# Reading a nanobody interface on proteasome assembly chaperone 4

The starting design is a 124-residue nanobody set against a largely helical face of its target, proteasome assembly chaperone 4 from Glomeromycetes. Every structure and binding effect described here is calculated, and none is measured.

Target sequence: MPSEPTTPLCKVYNSTHLFINQKVLFQITTFEDSAFIWVGVAENEVLGNLAVAMPPISSRNNNNNIKASATTILTKDLTETSKQFGQKLATKFKKQFFVSFNLPSNADQMMFSFAEKKVISMINEIWIP

Starting nanobody: QVQLVESGGSLVQPGGSLRLSCAASGRIDDTYAIGWFRQAPGKEREFVAAIQWLGGSTNYADSAKGRFTLSRDNTKNTVYLQMNSLKPDDTAVYYCAAVDSLFGLNLEEFYDYWGQGTQVTVSS

Here is the predicted structure of the unmutated complex.
């Protein structure tokens, strides 16, 4: 009897968006209860920063809630952006996230906000809330 | 759909203290930030302070550093702005605002929800 192929449990989602004159690249790789988020810029695609964030743990009595936590695994530039964003995503979506934010060294708050919004939009399309 | 209600504005003497409250309700969670802005007569609205619920990170305008302190009451979804050593220059309408963002918290155009404001008057 022929065996049926199995559906992969890992899916990859890509998008590209322009911020002013900069192509910003987005990749989300999903697993069962976690996702890997990579953000980079065209022609300098690196994995220089990486953080992991764990979802919150809720008590039934609401008095012993443990908030989402994050830790830096790798950092190139001493920023905490990947860690902060990972903690936010884990809080918002109640899942584990690996986050790698690799924007240029001269990126400003507008560019970070642009990338934040695009990642959240992609996650919402992937995991309908 | 987030609703914000400021309170605690009043008349105080120079050197006095005042505590403002911003009560948040609606679809707000721990990923939001709450910011305080103020608008003095004849001036543009300016940033005062912001607190990120997650992690408790705070950011203060130079005019507020050392005199104003943000805090939150997690059980009431309320943020407090403790204002000490008040000066006549602090006279303004104070607004609280909310946004679901980690970035740009000192920029009023990034905030999606605004309260109606509370008047603070520091008379010399």
């Amino acid at each position: 009897m022929p065996s049926e192929p199995t559906t992969p449990l890992c899916k990859v989602y890509n998008s590209t968006h322009l911020f002013i004159n900069q192509k910003v690249l987005f990749q989300i790789t999903t697993f069962e209860d976690s996702a890997f988020i990579w953000v980079g810029v065209a022609e300098n695609e690196v994995l220089g920063n990486l953080a992991v964030a764990m979802p919150p743990i809720s008590s039934r009595n609401n008095n012993n809630n443990i908030k989402a936590s994050a830790t830096t695994i790798l950092t190139k530039d001493l920023t905490e952006t990947s860690k902060q964003f990972g903690q936010k995503l884990a809080t918002k979506f109640k899942k584990q996230f690996f986050v790698s934010f690799n924007l240029p060294s001269n990126a400003d708050q507008m560019m970070f906000s642009f990338a934040e919004k695009k990642v959240i939009s992609m996650i919402n399309e992937i995991w309908i809330p | 759909q987030v609703q914000l209600v400021e309170s605690g504005g009043s008349l105080v003497q120079p050197g006095g203290s005042l505590r403002l409250s911003c009560a948040a309700s609606g679809r707000i969670d721990d990923t939001y930030a709450i910011g305080w802005f103020r608008q003095a007569p004849g001036k543009e609205r300016e940033f005062v302070a912001a607190i990120q619920w997650l992690g408790g990170s705070t950011n203060y305008a130079d005019s507020a550093k050392g005199r104003f302190t943000l805090s939150r009451d997690n059980t009431k979804n309320t943020v407090y702005l403790q204002m000490n050593s008040l000066k006549p220059d602090d006279t303004a309408v104070y607004y609280c605002a909310a946004v679901d963002s980690l970035f740009g918290l000192n920029l009023e155009e990034f905030y999606d929800y605004w309260g109606q404001g509370t008047q603070v008057t520091v008379s010399s």

Numbering runs sequentially along each chain, without an antibody scheme. Most contacts come from CDR3, where Asp100 forms salt bridges with target Lys88 and Lys92, and Leu102 and Phe103 lie against the helices bearing target Phe85 and Glu116. Thr31 in CDR1 and Leu54 in CDR2 also meet target Lys88.

Each step mutates the nanobody and is compared with the reference, the best design up to that point.

## The CDR3 tip and its flanks

Step 1 combines Asp100Tyr with Phe103Trp. Asp100 pairs with target Lys88 and Lys92, while Phe103 touches target Thr81, Gln109, Phe112, Ser113 and Glu116. The result is a large predicted loss, and the variant cannot be placed reliably. Removing the charge or enlarging the ring could each be responsible.

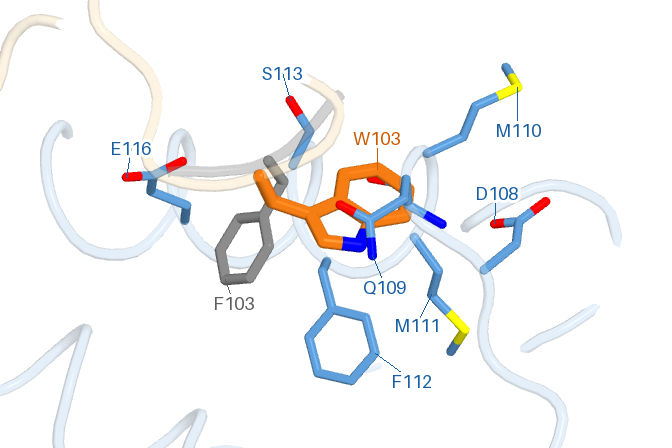
Phe103Trp, laid onto the earlier pose near target Phe112, Ser113 and Glu116, with the old side chain gray, the new one orange and target residues blue. Each close-up shows one of several predicted models, with close polar atoms joined by dashes; the text goes by what most predictions agree on, which may be fewer bonds.

Step 2 is Ser101Leu, replacing a serine that hydrogen-bonds to target Glu116. Predicted affinity increases, and this becomes the reference. Leu101 rests against target Glu116 and Lys117, while Leu54 moves toward target Ile66 and Lys67. Charged side chains have nonpolar stems, and covering them probably repays the lost hydrogen bond.

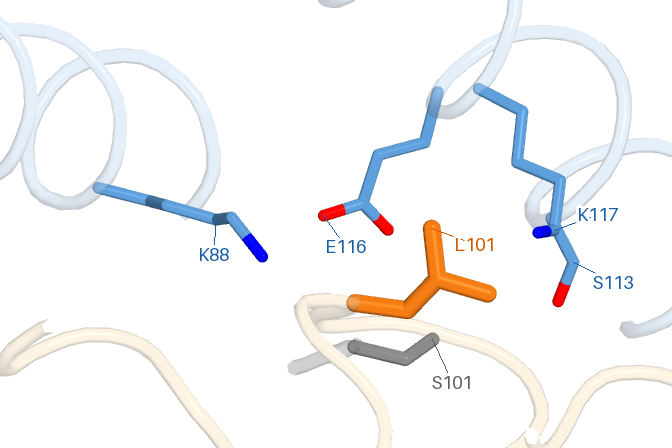
Ser101Leu beside target Glu116 and Lys117.

Step 3 makes Asp29Glu and Gly56Val. Asp29 has a salt bridge to target Lys92, and Gly56 has no lasting target contact. Predicted affinity is essentially unchanged, so the reference stays. Glu29 keeps the bridge and Val56 finds no steady partner, suggesting that either acid can serve at 29.

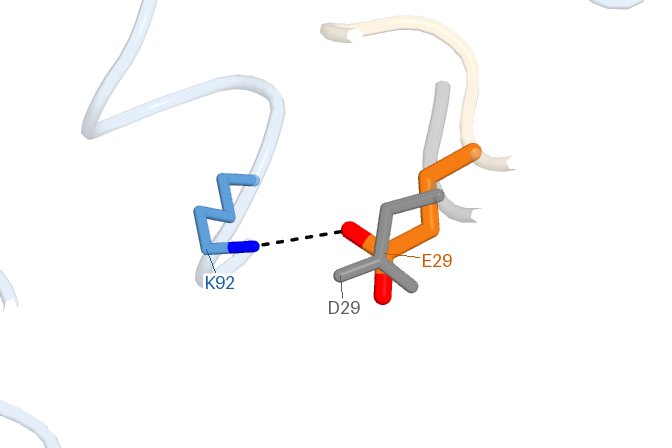
Asp29Glu beside target Lys92.

Step 4, Leu101Phe, alters the side chain lying against target Glu116 and Lys117. The calculation strongly disfavors it. Phe101 touches the same residues, although nanobody Phe110 loses target Lys117. A rigid ring may crowd this spot, but the contacts hardly explain so large a loss.

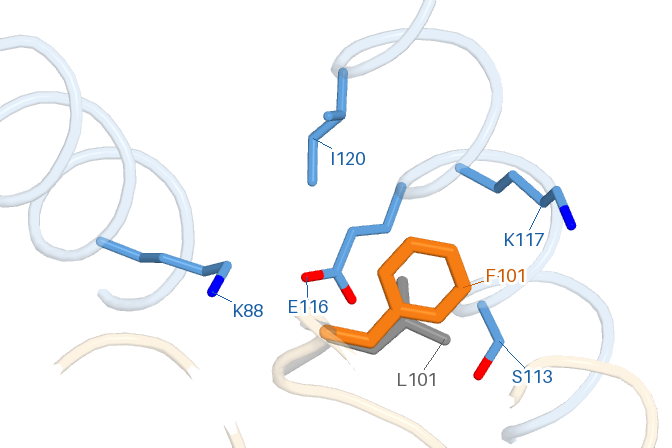
Leu101Phe with target Glu116, Lys117 and Ile120.

Step 5 pairs Gly55Ser with Leu102His. Gly55 grazes target Lys67, and Leu102 touches target Gln84 while its backbone bonds to target Glu116. By the model, this variant is much less likely to bind, and no dependable pose emerges. A polar ring may suit the leucine's site poorly, though the serine could contribute.

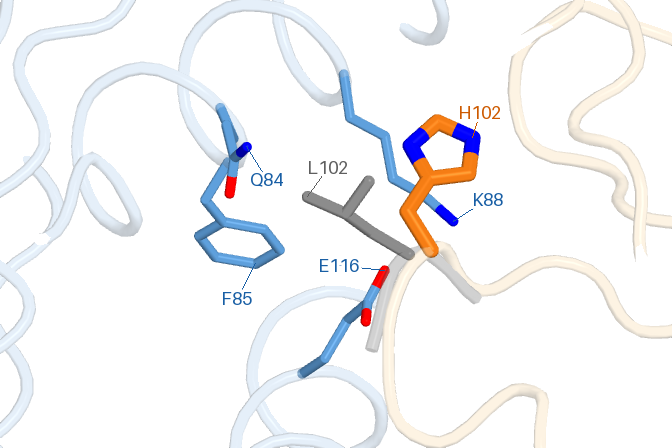
Leu102His, laid onto the earlier pose among target Gln84, Phe85, Lys88 and Glu116.

## CDR3 and CDR2 along the helical face

Step 6 introduces Leu107Phe where the leucine meets target Gln109 and Met110. There is no clear predicted gain or loss, and Leu107 is retained. The ring keeps both partners, so this position seems to accept either hydrophobic shape.

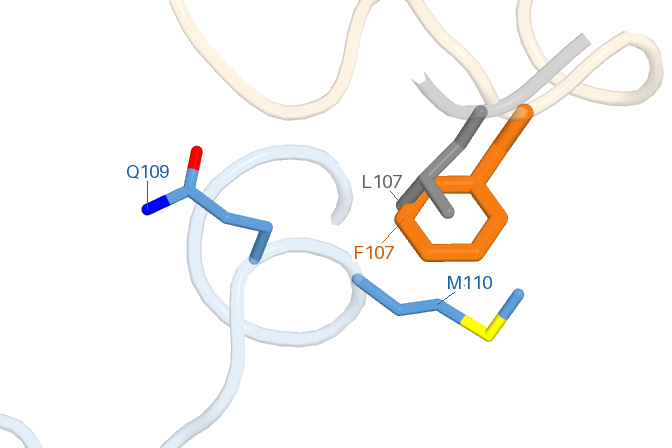
Leu107Phe beside target Gln109 and Met110.

Step 7 tries Leu101Val, again at the contact with target Glu116 and Lys117. Predicted affinity decreases. Valine still reaches both, but Phe103 loses target Phe85, and Thr31 and Leu54 also give up contacts. The shorter side chain, branched close to the backbone, may seat the loop differently.

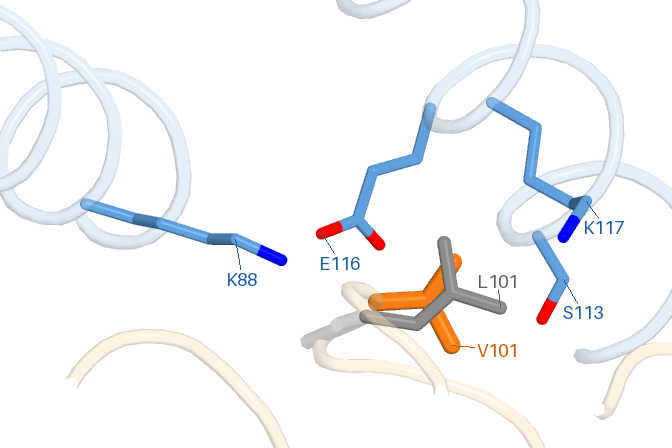
Leu101Val near target Ser113, Glu116 and Lys117.

Step 8 joins Leu54Tyr to Gly104Leu. Leu54 touches target Asn65, Ile66, Lys67 and Thr91, and the Gly104 backbone bonds to target Gln109 and Ser113. The pair is disfavored by the calculation. Tyr54 trades its old partners for a hydrogen bond to target Gln87, while Leu104 loses the backbone bonds and only skims target Gln109. Either disruption could account for the decline.

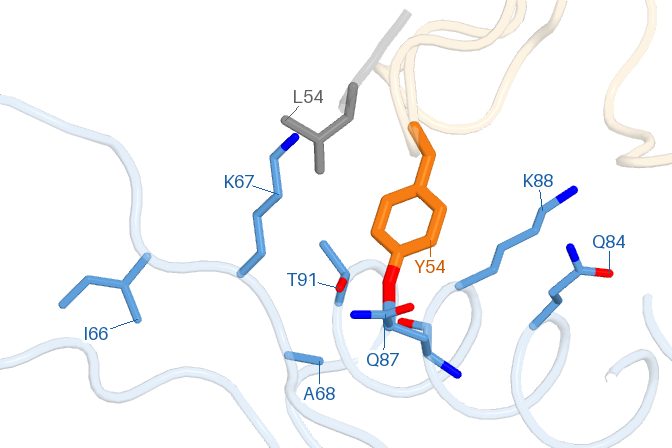
Leu54Tyr with target Ile66, Lys67, Gln87 and Thr91.

Step 9 makes Gly55Phe and Phe110Tyr. Gly55 has only a faint contact with target Lys67, whereas Phe110 lies against target Met110, Ser113 and Lys117. The variant is about as likely to bind, by the model, and is not adopted. Phe55 reaches target Lys67, Gln84 and Gln87, but Tyr110 loses target Met110, and Phe103 loses target Phe85 and Phe101. These changes may cancel.

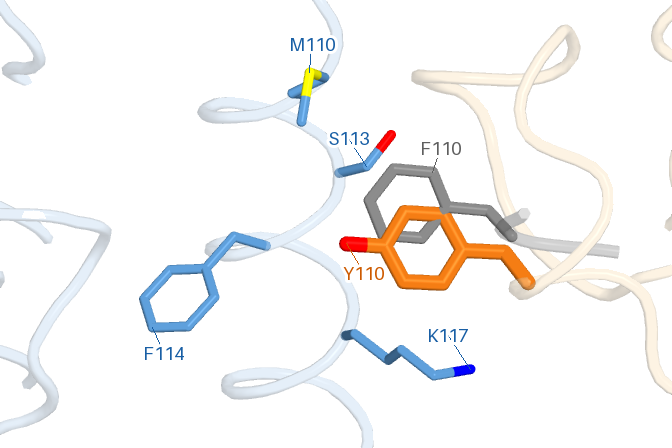
Phe110Tyr near target Met110, Ser113 and Lys117.

Step 10 combines Leu102Thr and Phe103Lys. Leu102 contacts target Gln84, and Phe103 sits among target Thr81, Phe85, Phe101, Phe112 and Glu116. Predicted affinity falls steeply, leaving the pose uncertain. Lysine would put a charge in aromatic surroundings and threonine offers less nonpolar surface, but their effects cannot be separated.

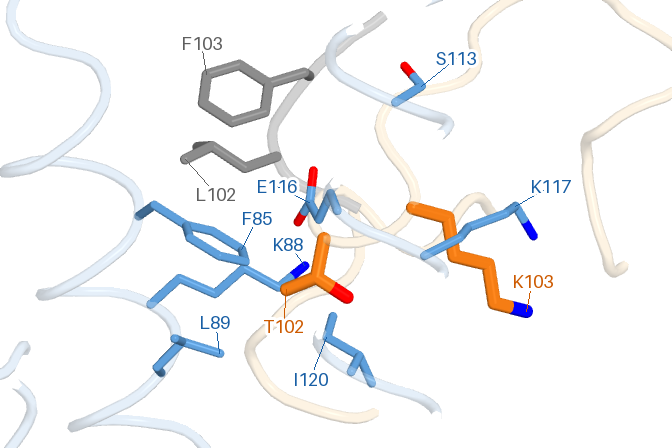
Phe103Lys and Leu102Thr, laid onto the earlier pose near target Phe85, Lys88 and Glu116.

Step 11 pairs Gly55Phe with Leu101Ser, changing the residue that brushes target Lys67 and the one covering target Glu116 and Lys117. The calculation shows no real preference, and the reference stands. Ser101 regains its bond to target Glu116, and Phe55 makes the same contacts as in step 9. Since leucine alone outperforms serine, Phe55 may be compensating here.

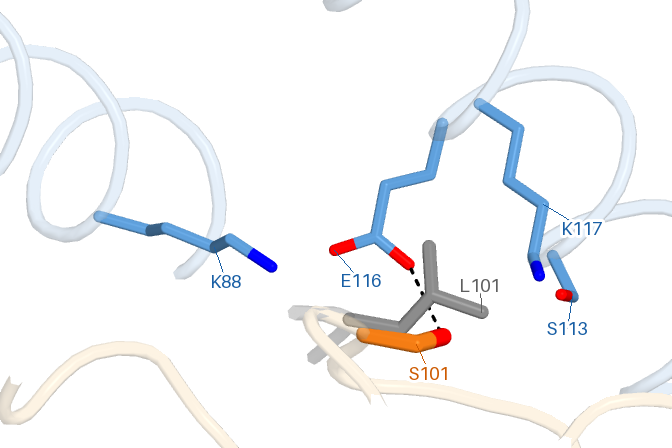
Leu101Ser beside target Glu116 and Lys117.

## Around target Lys67, Met110 and Gln84

Step 12 makes Gly55Asp and Phe110Ile, at the light contact with target Lys67 and the ring against target Met110, Ser113 and Lys117. This brings a predicted gain, and both mutations enter the reference. Asp55 forms a salt bridge with target Lys67. Ile110 only grazes the ring's former partners, while nanobody Glu109 now meets target Met110. The charge pair is a plausible cause, although neither mutation is tested alone.

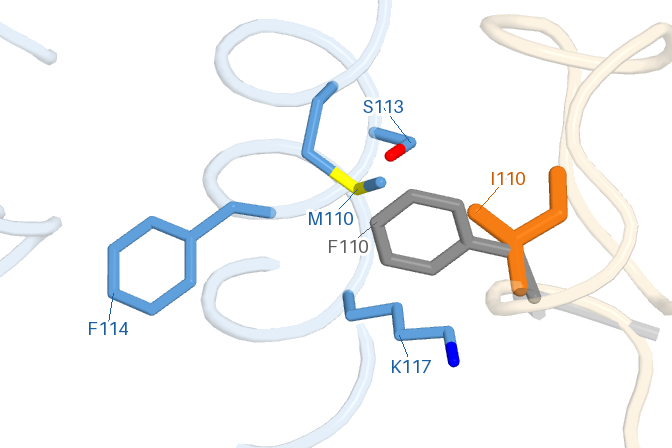
Phe110Ile with target Met110, Ser113, Phe114 and Lys117.

Step 13, Ile110Tyr, replaces the side chain skimming target Met110, Ser113 and Lys117. A large predicted loss follows. Tyr110 touches target Ser113 and bonds to the backbone of target Met110, but Glu109 loses that methionine and Phe103 loses target Phe85. Tyrosine is tolerated alongside Phe55 in step 9, so its cost probably depends on the rest of the design.

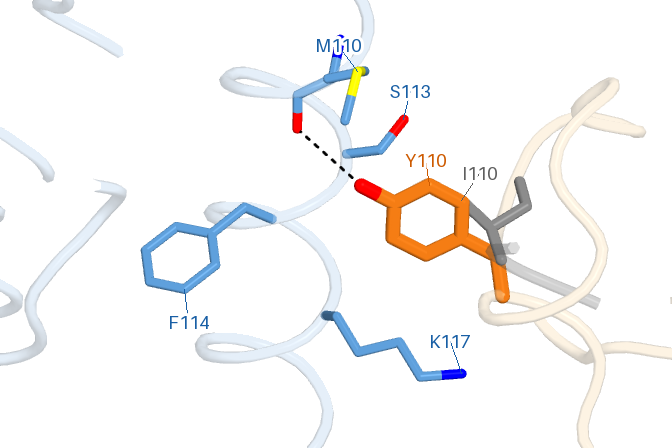
Ile110Tyr near target Met110, Ser113 and Lys117.

Step 14 puts Leu102Arg at the contact with target Gln84. The model makes this variant far less likely to bind. Arg102 bonds to the backbone of target Gln84 and lies against target Lys88, while Asp100 loses nonpolar contact with target Lys92 and Phe103 loses target Phe101. A positive charge beside a lysine may cost more than the new bond provides.

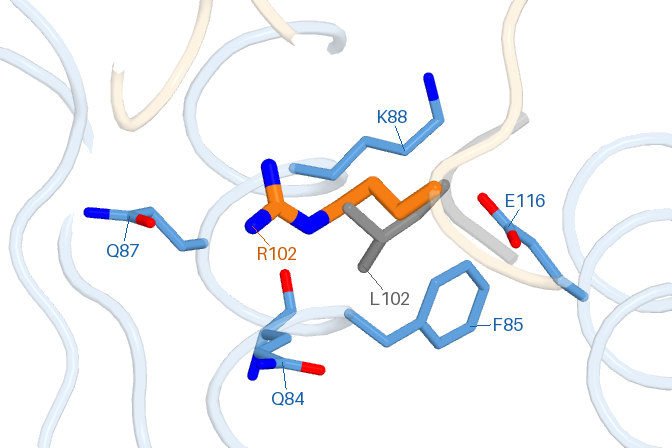
Leu102Arg among target Gln84, Phe85 and Lys88.

## Contacts across the three loops

Step 15 combines Asp30Val and Leu54Ile. Asp30 has no consistent partner, and Leu54 touches target Asn65 and Lys67. The calculation favors the pair, which becomes the reference. Val30 lightly meets target Asn65 and Thr91, and Ile54 keeps only target Lys67. These small contact changes do not explain the gain or show which mutation supplies it.

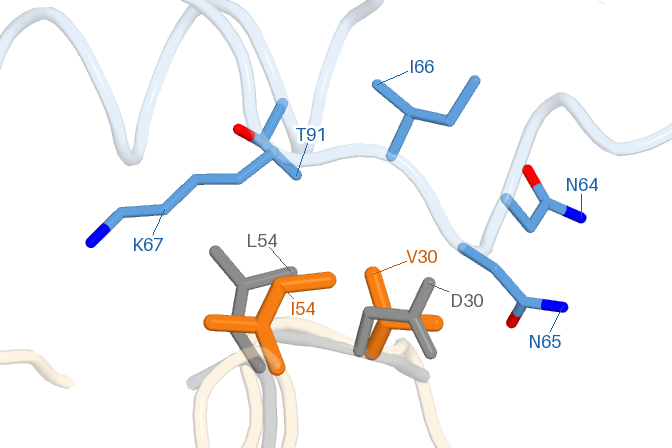
Leu54Ile and Asp30Val near target Asn65, Lys67 and Thr91.

Step 16 makes Gly104Thr and Leu107Asn. The Gly104 backbone bonds to target Gln109, and Leu107 covers target Gln109 and Met110. Predicted affinity decreases sharply. Thr104 bonds to target Glu116 and Asn107 to target Ser113, but the nanobody shifts, breaking the bridges from Asp55 to target Lys67 and from Asp100 to target Lys88. The new local bonds apparently cannot repay those losses.

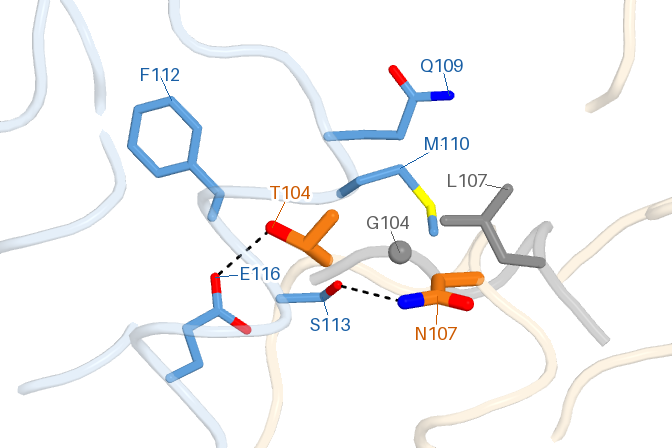
Gly104Thr and Leu107Asn with target Gln109, Met110, Ser113 and Glu116.

Step 17 pairs Thr31Pro with Leu101Phe. Thr31 touches target Lys88, Thr91 and Lys92, with a backbone bond to that first lysine, and Leu101 covers target Glu116 and Lys117. The variant is strongly disfavored by the calculation and has no trustworthy pose. Phe101 is already costly alone in step 4, so the effect of proline's constrained backbone remains unknown.

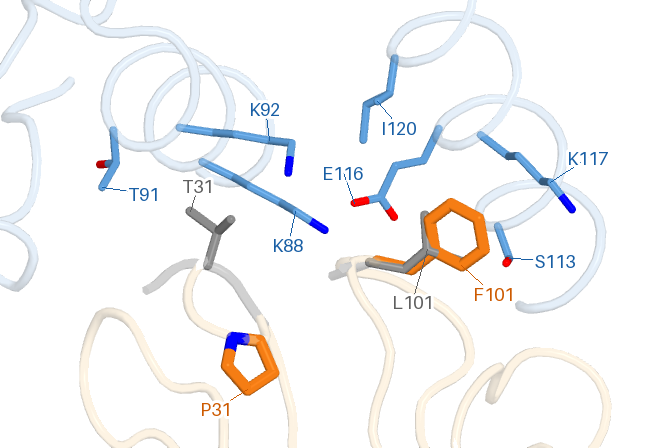
Leu101Phe and Thr31Pro with target Lys88, Lys92, Glu116 and Lys117.

## The whole interface

The best design is the one from step 15, carrying Asp30Val, Leu54Ile, Gly55Asp, Ser101Leu and Phe110Ile. Its predicted affinity is far above that of the start, and its interface is modelled with confidence.

Final nanobody: QVQLVESGGSLVQPGGSLRLSCAASGRIDVTYAIGWFRQAPGKEREFVAAIQWIDGSTNYADSAKGRFTLSRDNTKNTVYLQMNSLKPDDTAVYYCAAVDLLFGLNLEEIYDYWGQGTQVTVSS

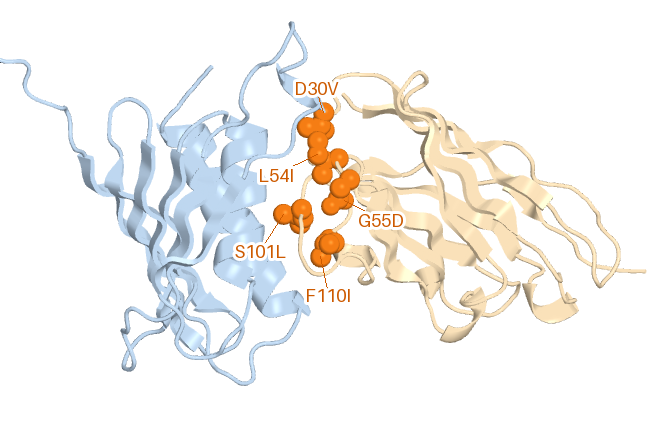
The final complex, with the target pale blue, the nanobody pale orange and side chains that differ from the start as orange spheres.

## What this target wants

The predictions favor a hydrophobic CDR3 tip with acidic residues nearby. Phe103 fills the aromatic patch of target Phe85, Phe101 and Phe112, with Leu102 alongside at target Gln84. Leucine at 101 covers target Glu116 and Lys117 and, in single swaps, outperforms serine, valine and phenylalanine. Acids at nanobody positions 29, 55 and 100 meet target Lys92, Lys67 and Lys88, while Thr31 adds contact along the same helix as target Lys88.

At the margins, the calculations accept leucine or phenylalanine at 107 and prefer isoleucine to tyrosine at 110 when Asp55 is present. Val30 and Ile54 are supported only as a pair.

The predictions argue against arginine at 102 and against an aromatic ring at 101. Replacing Asp100, Phe103 or Gly104 also looks risky, though that evidence comes only from paired mutations. Above all, they discourage adding a hydrogen bond at the expense of the aromatic contacts or salt bridges already in place.